This review covers a minibinder of 87 residues aimed at a putative acetyltransferase from bacteria, and the mutations tried on it one after another. Each variant is built on the current lead, meaning the best design so far. No laboratory has measured any of this: the structures are computed, and each effect is read from how a structure prediction model scores the interface.

Target sequence: MPSESASPSSLEFVRIEFQSDLYRQAIALRHAVLRQPLGLAFSSTQIAAEHDQLHFGMLGGNALLACVSVMLVSPQKAKIRQMAVDATLQGRGIGSDLVSRVELELKTMGVQCIELHAREVARRFYERLGYAVTGEPFTEVTLPHIKMTKTIVTC
Starting design: QSISKKELIEILDILGRYLDPKDKKEIKKEALKAVSKKDYKKIKKLLKKAVNKADKDYFILQRNKLLKYAKEGDFEAFGGLAANFAE

The two are predicted to dock like this:
Amino acid sequence: MPSESASPSSLEFVRIEFQSDLYRQAIALRHAVLRQPLGLAFSSTQIAAEHDQLHFGMLGGNALLACVSVMLVSPQKAKIRQMAVDATLQGRGIGSDLVSRVELELKTMGVQCIELHAREVARRFYERLGYAVTGEPFTEVTLPHIKMTKTIVTC
Amino acid sequence: QSISKKELIEILDILGRYLDPKDKKEIKKEALKAVSKKDYKKIKKLLKKAVNKADKDYFILQRNKLLKYAKEGDFEAFGGLAANFAE
Repeated sequence: MPSESASPSSLEFVRIEFQSDLYRQAIALRHAVLRQPLGLAFSSTQIAAEHDQLHFGMLGGNALLACVSVMLVSPQKAKIRQMAVDATLQGRGIGSDLVSRVELELKTMGVQCIELHAREVARRFYERLGYAVTGEPFTEVTLPHIKMTKTIVTC
Repeated sequence: QSISKKELIEILDILGRYLDPKDKKEIKKEALKAVSKKDYKKIKKLLKKAVNKADKDYFILQRNKLLKYAKEGDFEAFGGLAANFAE
């Protein structure tokens, strides 16, 4: 039986301000889902460097259930990074909804191409969202990764 | 400022994804020699070389910060920014 967890229809897409309370929840969620970044001696400076990135999430009530960050590589190209969905809610379409809403935001900003470094286990998730493999496999943070891209302008 | 061998390898592995394989191999080999000799002046030069040889279109918005940190020898800030190009 479903519990009192937030229903999908009550989830709110939000912009997350750097260093806000929601941003602190995003950091905690990223840590829990992606596991501690690989022994980064630079973790505080890594977070500080996120000040000029875009941060988004899905709220259920007061809880941040999913988050993602976007780095603008150029005026026309963005990189999606740090995608995390609460482990108890994975497989419910929350992640795909979050990515789709971010793509719409980026399109309104003039972004034409989105890239990401997917963990190999997440490759099919992004393929279902229209991302394509565009590079050779590589190891990142000790895990196998693949570069994927999507063009978000109409033909 | 100083940098450990482990930290340097992590930085170069991230930057190396944006370098052609020949430049990646050459820069990593030189950097490992430099860190074993604690030659931080050479390490600063090698990090600048890596940023300059990386795909410039990919780095347009962050390139000047990376070059600044490398020039200053601020390896902590350099590493923190470079980590943002990882997953």

In the predicted complex, the starting design reaches the target through three stretches. On its first helix, Glu7 and Ile11 lie against the target's Phe42, while Arg17 packs on Phe138 and pairs with the acid Glu140. A middle loop sets Tyr58 and Leu61 against the strand around Val73, and Lys65, just beyond it, pairs with Asp52. The last helix and the tail after it run from Glu76 to Glu87, touching Thr45, Gln46, Met71, Arg81 and Arg119. The target surface here is mixed, with greasy strand residues beside both acidic and basic ones.

The first variant carries Leu61 to Met and Glu87 to Pro. Leu61 packs on the target's Leu72, Val73 and Ser74. Glu87, at the chain's end, forms a salt bridge with Arg119, hydrogen-bonds to His145 and makes backbone hydrogen bonds to Gln82 and Glu140. Predicted binding is weaker, so the starting design remains the current lead. Neither new side chain is placed with confidence. Proline cannot replace the lost negative charge, which probably contributes, though the two mutations are not separated.

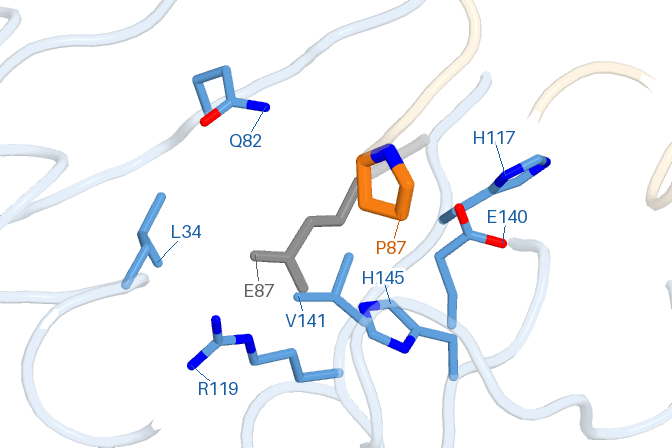
Close-up of Glu87 to Pro, with the old side chain gray, the new one orange and target residues including Arg119, Glu140 and His145 blue. Here and below, any dashes link polar atoms that lie close in one sampled model; the text goes by what most predictions agree on, which may be fewer bonds.

Next come Arg17 to His and Phe85 to Met. Arg17 packs on Phe138 and pairs with Glu140; Phe85, on the last helix, packs on Met71 and makes a backbone hydrogen bond to Lys79. This variant is also predicted to bind more weakly, and the lead is unchanged. The model gives no reliable position for either replacement. Histidine is smaller than arginine and often uncharged, so it is likely a poorer partner for Glu140, but Met85 may share the blame.

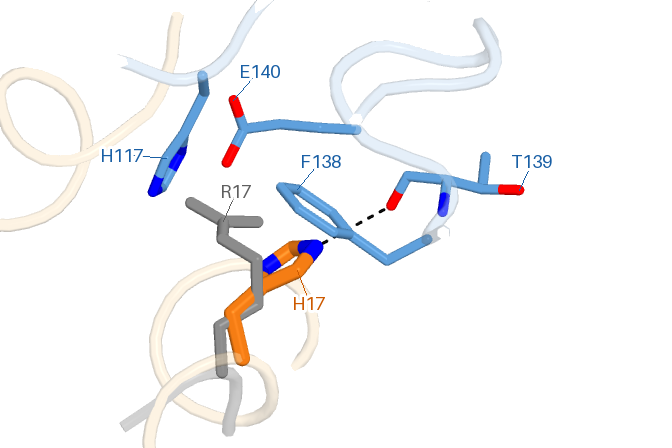
Close-up of Arg17 to His near the target's Phe138, Thr139 and Glu140.

Ala83 to Tyr and Asn84 to Glu both fall on the last helix. Ala83 rests on Gln46. Asn84 is busier: its side chain hydrogen-bonds to Gln53, Arg81 and the backbone of Gln46, and its own backbone bonds to Arg81. The predicted result is weaker binding, and the starting design still leads. With the new contacts unresolved, the structure does not say which change matters more. A bulky ring replacing a tiny side chain could well crowd this spot.

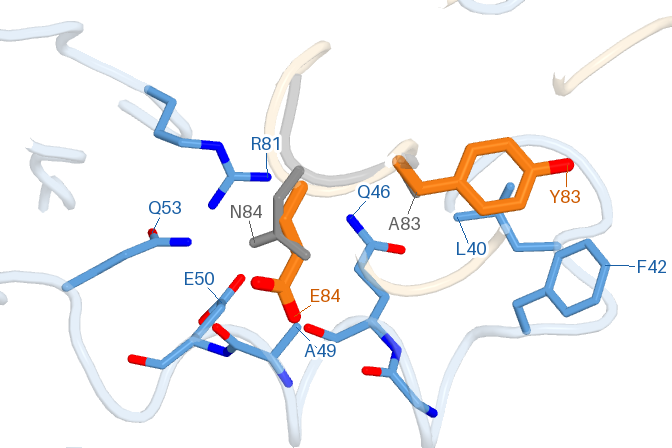
Close-up of Ala83 to Tyr and Asn84 to Glu, laid onto the earlier design's pose, near the target's Gln46, Gln53 and Arg81.

The following variant pairs Gly80 to Tyr with Asn84 to Tyr. Gly80 has only slight contact with Phe42, Thr45, Gln46 and Ala49, while Asn84 holds the hydrogen bonds just described. Predicted binding is weaker again, and the lead stays put. Neither tyrosine settles into a trustworthy position. Both are far larger than what they replace, so crowding is a reasonable guess.

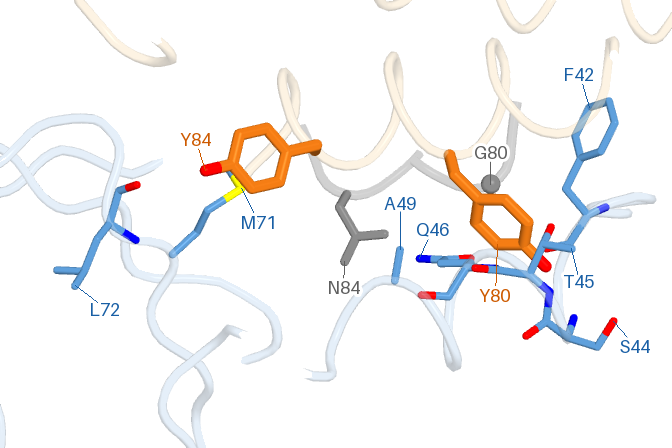
Close-up of Gly80 to Tyr and Asn84 to Tyr, laid onto the earlier design's pose, near the target's Thr45, Gln46, Ala49 and Met71.

Gln62 to Tyr is a single mutation in the middle loop, where the glutamine only just comes near Asp52. Here predicted binding is far stronger, and the variant becomes the current lead. Tyr62 hydrogen-bonds to Asp52 and packs on both Asp52 and Met71, and Asn84 now packs on Met71 too. Tyrosine probably suits this spot because it offers a greasy ring for the methionine and a polar hydroxyl beside the acid.

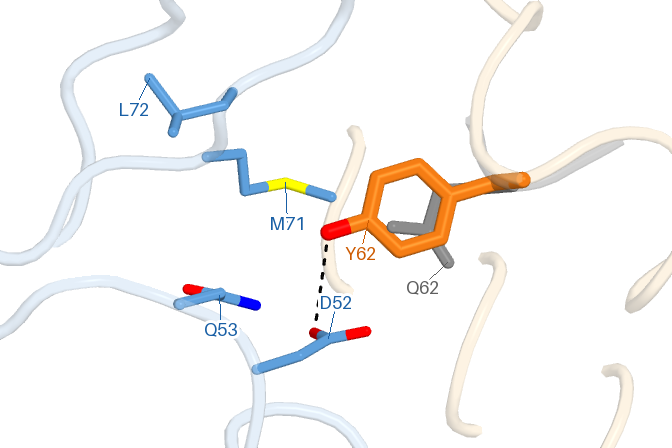
Close-up of Gln62 to Tyr near the target's Asp52, Gln53 and Met71.

With Tyr62 kept, Glu87 to Met returns to the chain's end, where glutamate pairs with Arg119 and bonds to His145. The variant is predicted to bind more weakly and is set aside. Met87 packs on Gln36, Glu140 and Val141 and makes backbone hydrogen bonds to Arg81 and Gln82, and Phe42 gains contacts from Glu7, Ile11 and Glu76. Those additions do not make up the difference, perhaps because the charge facing Arg119 is gone.

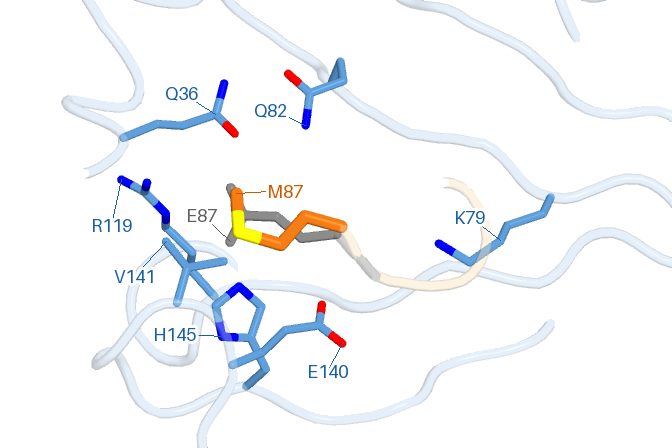
Close-up of Glu87 to Met near the target's Gln36, Arg119, Val141 and His145.

Asp57 to Leu and Glu76 to Thr are tried together. Asp57 sits in the loop at the edge of Val73 and Ser74, and Glu76 packs on Thr45 with a backbone hydrogen bond to it. Predicted binding is essentially unchanged, so the lead is kept. Leu57 stays as peripheral as the aspartate was, and Thr76 still packs on Thr45 but loses the backbone bond. The glutamate's charge has no partner in the predicted contacts, which may be why losing it costs little.

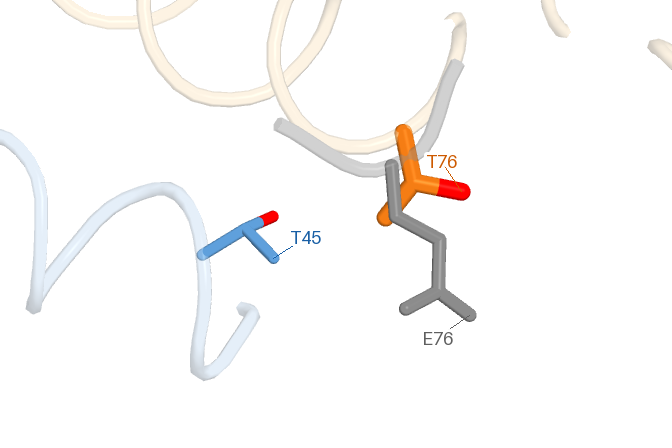
Close-up of Glu76 to Thr beside the target's Thr45.

Arg17 to Asp reverses the charge at a position where arginine packs on Phe138, pairs with Glu140 and hydrogen-bonds to the backbone of Thr139. Predicted binding is far weaker, and the lead does not move. Asp17 now sits close to Glu140, and two negative charges side by side very likely repel. As the only mutation in the variant, it carries the whole loss.

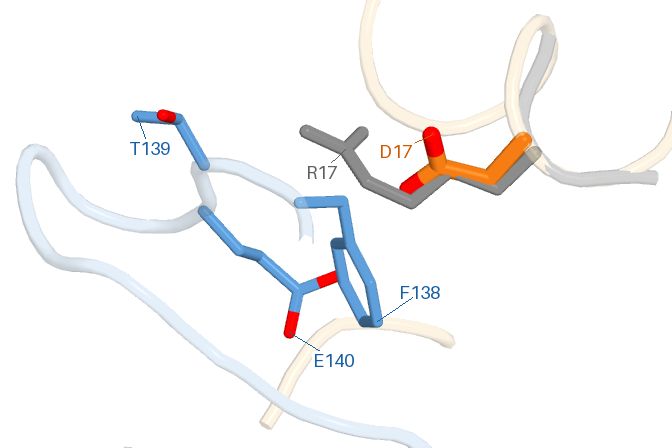
Close-up of Arg17 to Asp near the target's Phe138, Thr139 and Glu140.

Tyr58 to Trp and Ala86 to Asp follow. Tyr58 packs on Val73 and Glu115 and hydrogen-bonds to Glu115; Ala86 packs on Glu140. The outcome is a predicted draw, and the lead remains. Trp58 adds packing on Lys79 but loses the hydrogen bond to Glu115, while Asp86 forms salt bridges with Arg35 and Arg81 and still lies against Glu140. Gains and losses may cancel, but the pair cannot be untangled.

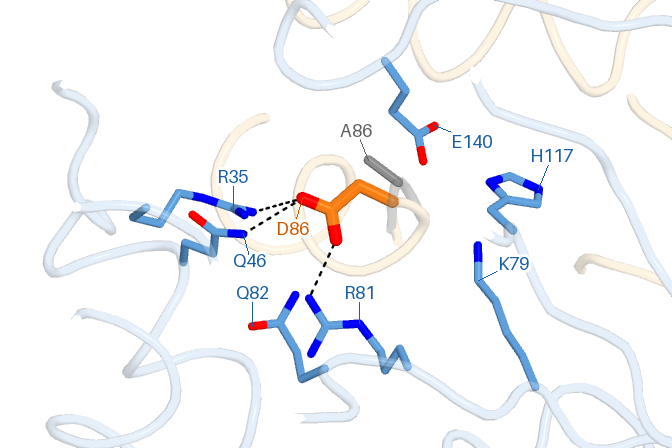
Close-up of Ala86 to Asp near the target's Arg35, Gln46, Arg81 and Glu140.

Asn84 to Thr tests the asparagine alone, with its side-chain hydrogen bonds to Gln53, Arg81 and the backbone of Gln46, and its packing on Met71 and Arg81. Predicted binding becomes far weaker, and the lead holds. The model cannot place Thr84 with confidence. Threonine is shorter and has no amide, so it probably cannot serve the same set of partners.

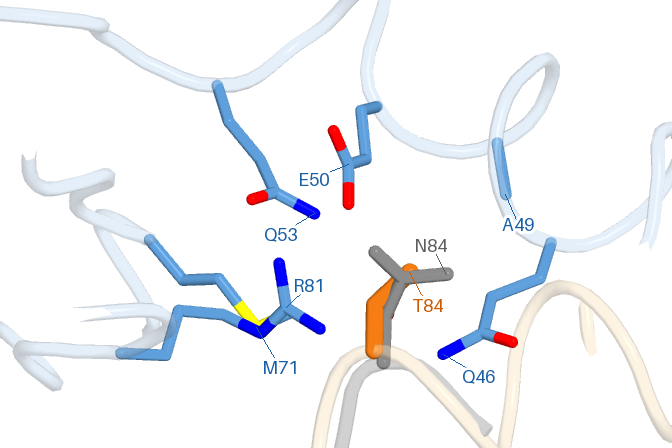
Close-up of Asn84 to Thr near the target's Gln46, Gln53, Met71 and Arg81.

The next variant combines Tyr62 to Gln, which restores the original residue, with Asn84 to Gln. Tyr62 bonds to Asp52 and packs on Met71; Asn84 has the contacts listed above. Predicted binding is much weaker, and the lead is retained. Both glutamines lack a dependable pose. Losing the aromatic ring at 62 is a likely part of the cost; the share due to the longer amide at 84 stays open.

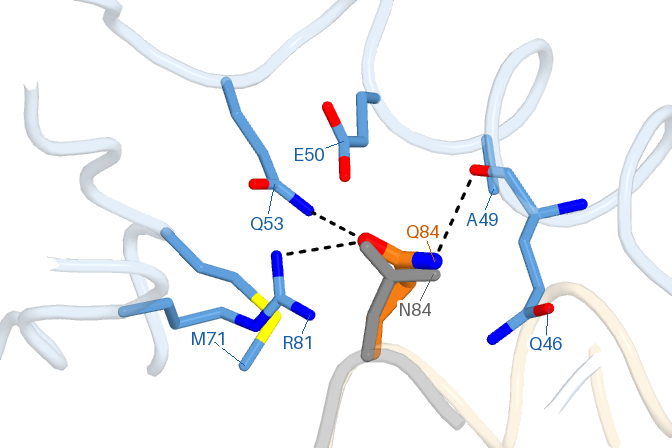
Close-up of Asn84 to Gln near the target's Gln46, Gln53, Met71 and Arg81.

Glu87 to Ile puts a branched, greasy side chain where glutamate meets Arg119 and His145. This variant is predicted to bind more weakly, leaving the lead in place. Ile87 packs on Gln36, Glu140 and Val141 and makes backbone hydrogen bonds to Arg81 and Glu140, while Tyr62 no longer packs on Asp52. As with methionine, the missing charge is the likeliest reason.

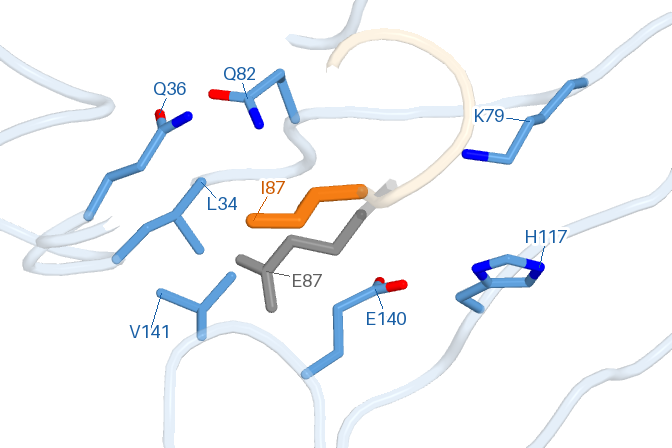
Close-up of Glu87 to Ile near the target's Gln36, Gln82, Glu140 and Val141.

Ala83 to Leu and Phe85 to Gln change two neighbors on the last helix. Ala83 packs on Gln46 and Phe85 on Met71. Predicted binding drops sharply, and the lead stands. Neither new side chain has a reliable position. A polar glutamine is probably a poor match for Met71, although Leu83 could also be at fault.

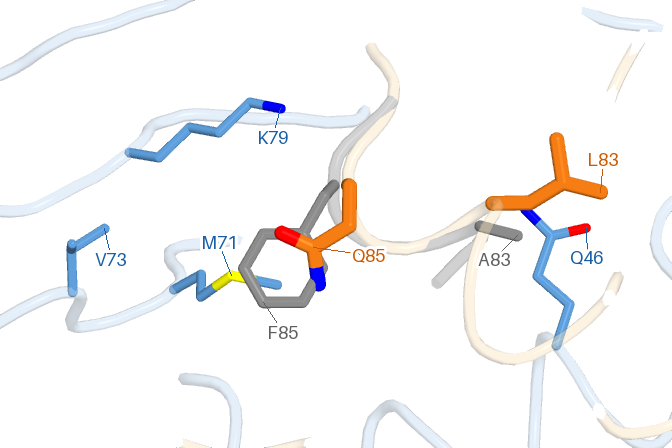
Close-up of Ala83 to Leu and Phe85 to Gln near the target's Gln46, Met71, Val73 and Lys79.

Ile60 to Ser and Leu61 to Tyr fall side by side in the middle loop. Ile60 packs on Ser74, and Leu61 on Val73 and Ser74. Predicted binding is stronger, and this variant takes over as the current lead. Tyr61 packs on Leu72, Val73, Ser74 and Pro75, and both residues form backbone hydrogen bonds with Val73. Elsewhere, Tyr18 gains a hydrogen bond to His117. The broader ring at 61 may explain the gain, but Ser60 came with it.

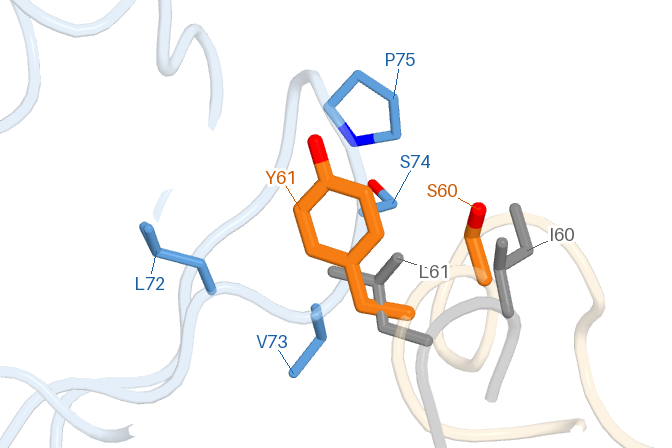
Close-up of Ile60 to Ser and Leu61 to Tyr near the target's Leu72, Val73, Ser74 and Pro75.

Leu19 to Met and Ala77 to Lys alter two residues with no steady contact to the target. Predicted binding is stronger again, and the variant becomes the current lead. Met19 still makes no lasting contact, and Lys77 only skirts Thr45. Tyr18 now packs on Glu115, while Asp57 loses a backbone hydrogen bond to Ser74. These contacts do not really explain the improvement.

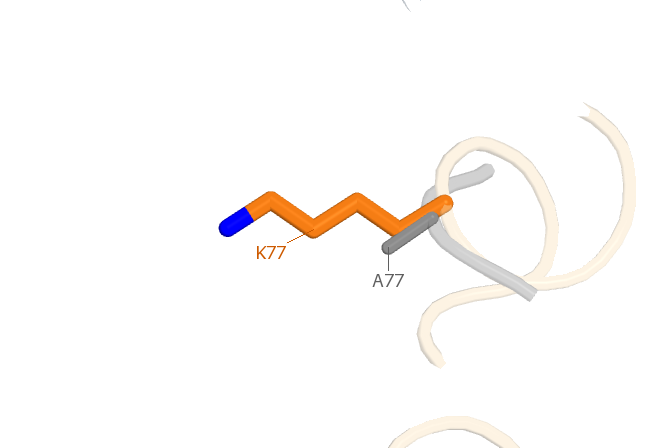
Close-up of Ala77 to Lys, with no target residue near enough to be drawn.

Finally, Glu76 to Lys is paired with Glu87 to Asp. Glu76 makes a backbone hydrogen bond to Thr45, and Glu87 pairs with Arg35 and Arg119, packs on Val141 and bonds to His145. Predicted binding is weaker, so the lead is not replaced. Lys76 keeps its backbone bond and Asp87 keeps both salt bridges, but the contacts with Val141 and His145 disappear. Aspartate's shorter side chain may be the reason, with Lys76 as a possible accomplice.

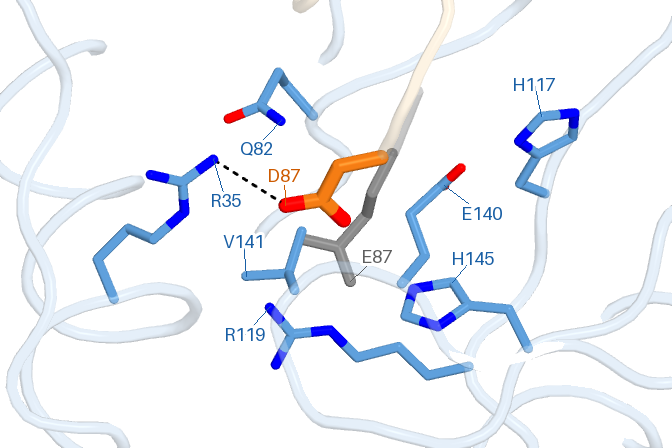
Close-up of Glu87 to Asp near the target's Arg35, Arg119, Val141 and His145.

The best design overall is therefore the one carrying Tyr62, Ser60, Tyr61, Met19 and Lys77, and its predicted binding is far stronger than the start's.

Final design: QSISKKELIEILDILGRYMDPKDKKEIKKEALKAVSKKDYKKIKKLLKKAVNKADKDYFSYYRNKLLKYAKEGDFEKFGGLAANFAE

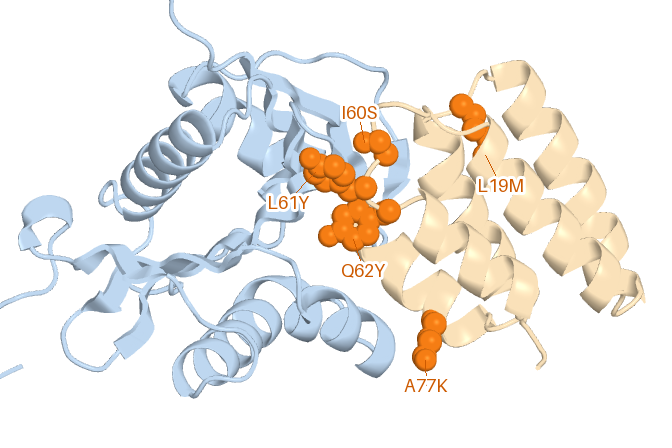
The whole final complex, target pale blue and binder pale orange, with side chains that differ from the start shown as orange spheres.

The predictions favor a binder that matches this mixed surface patch by patch. Position 62 wants tyrosine, which serves Met71 and Asp52 together. Tyrosine at 61 also looks favorable along Leu72 to Pro75, though it was tested only alongside Ser60. Position 17 calls for a positive charge facing Glu140, and an acid there is the clearest thing to avoid. Position 84 favors asparagine: threonine alone is costly, and glutamate, tyrosine and glutamine all appear in weaker variants, each with a second mutation. Position 87 favors glutamate near Arg119 and His145; methionine and isoleucine each weaken predicted binding on their own, and proline and aspartate do no better in company. At 83 and 85, keeping the small alanine and the aromatic phenylalanine is the cautious choice, since every change there came as part of a pair. Positions 58 and 76 seem more forgiving, but that too rests on paired mutations.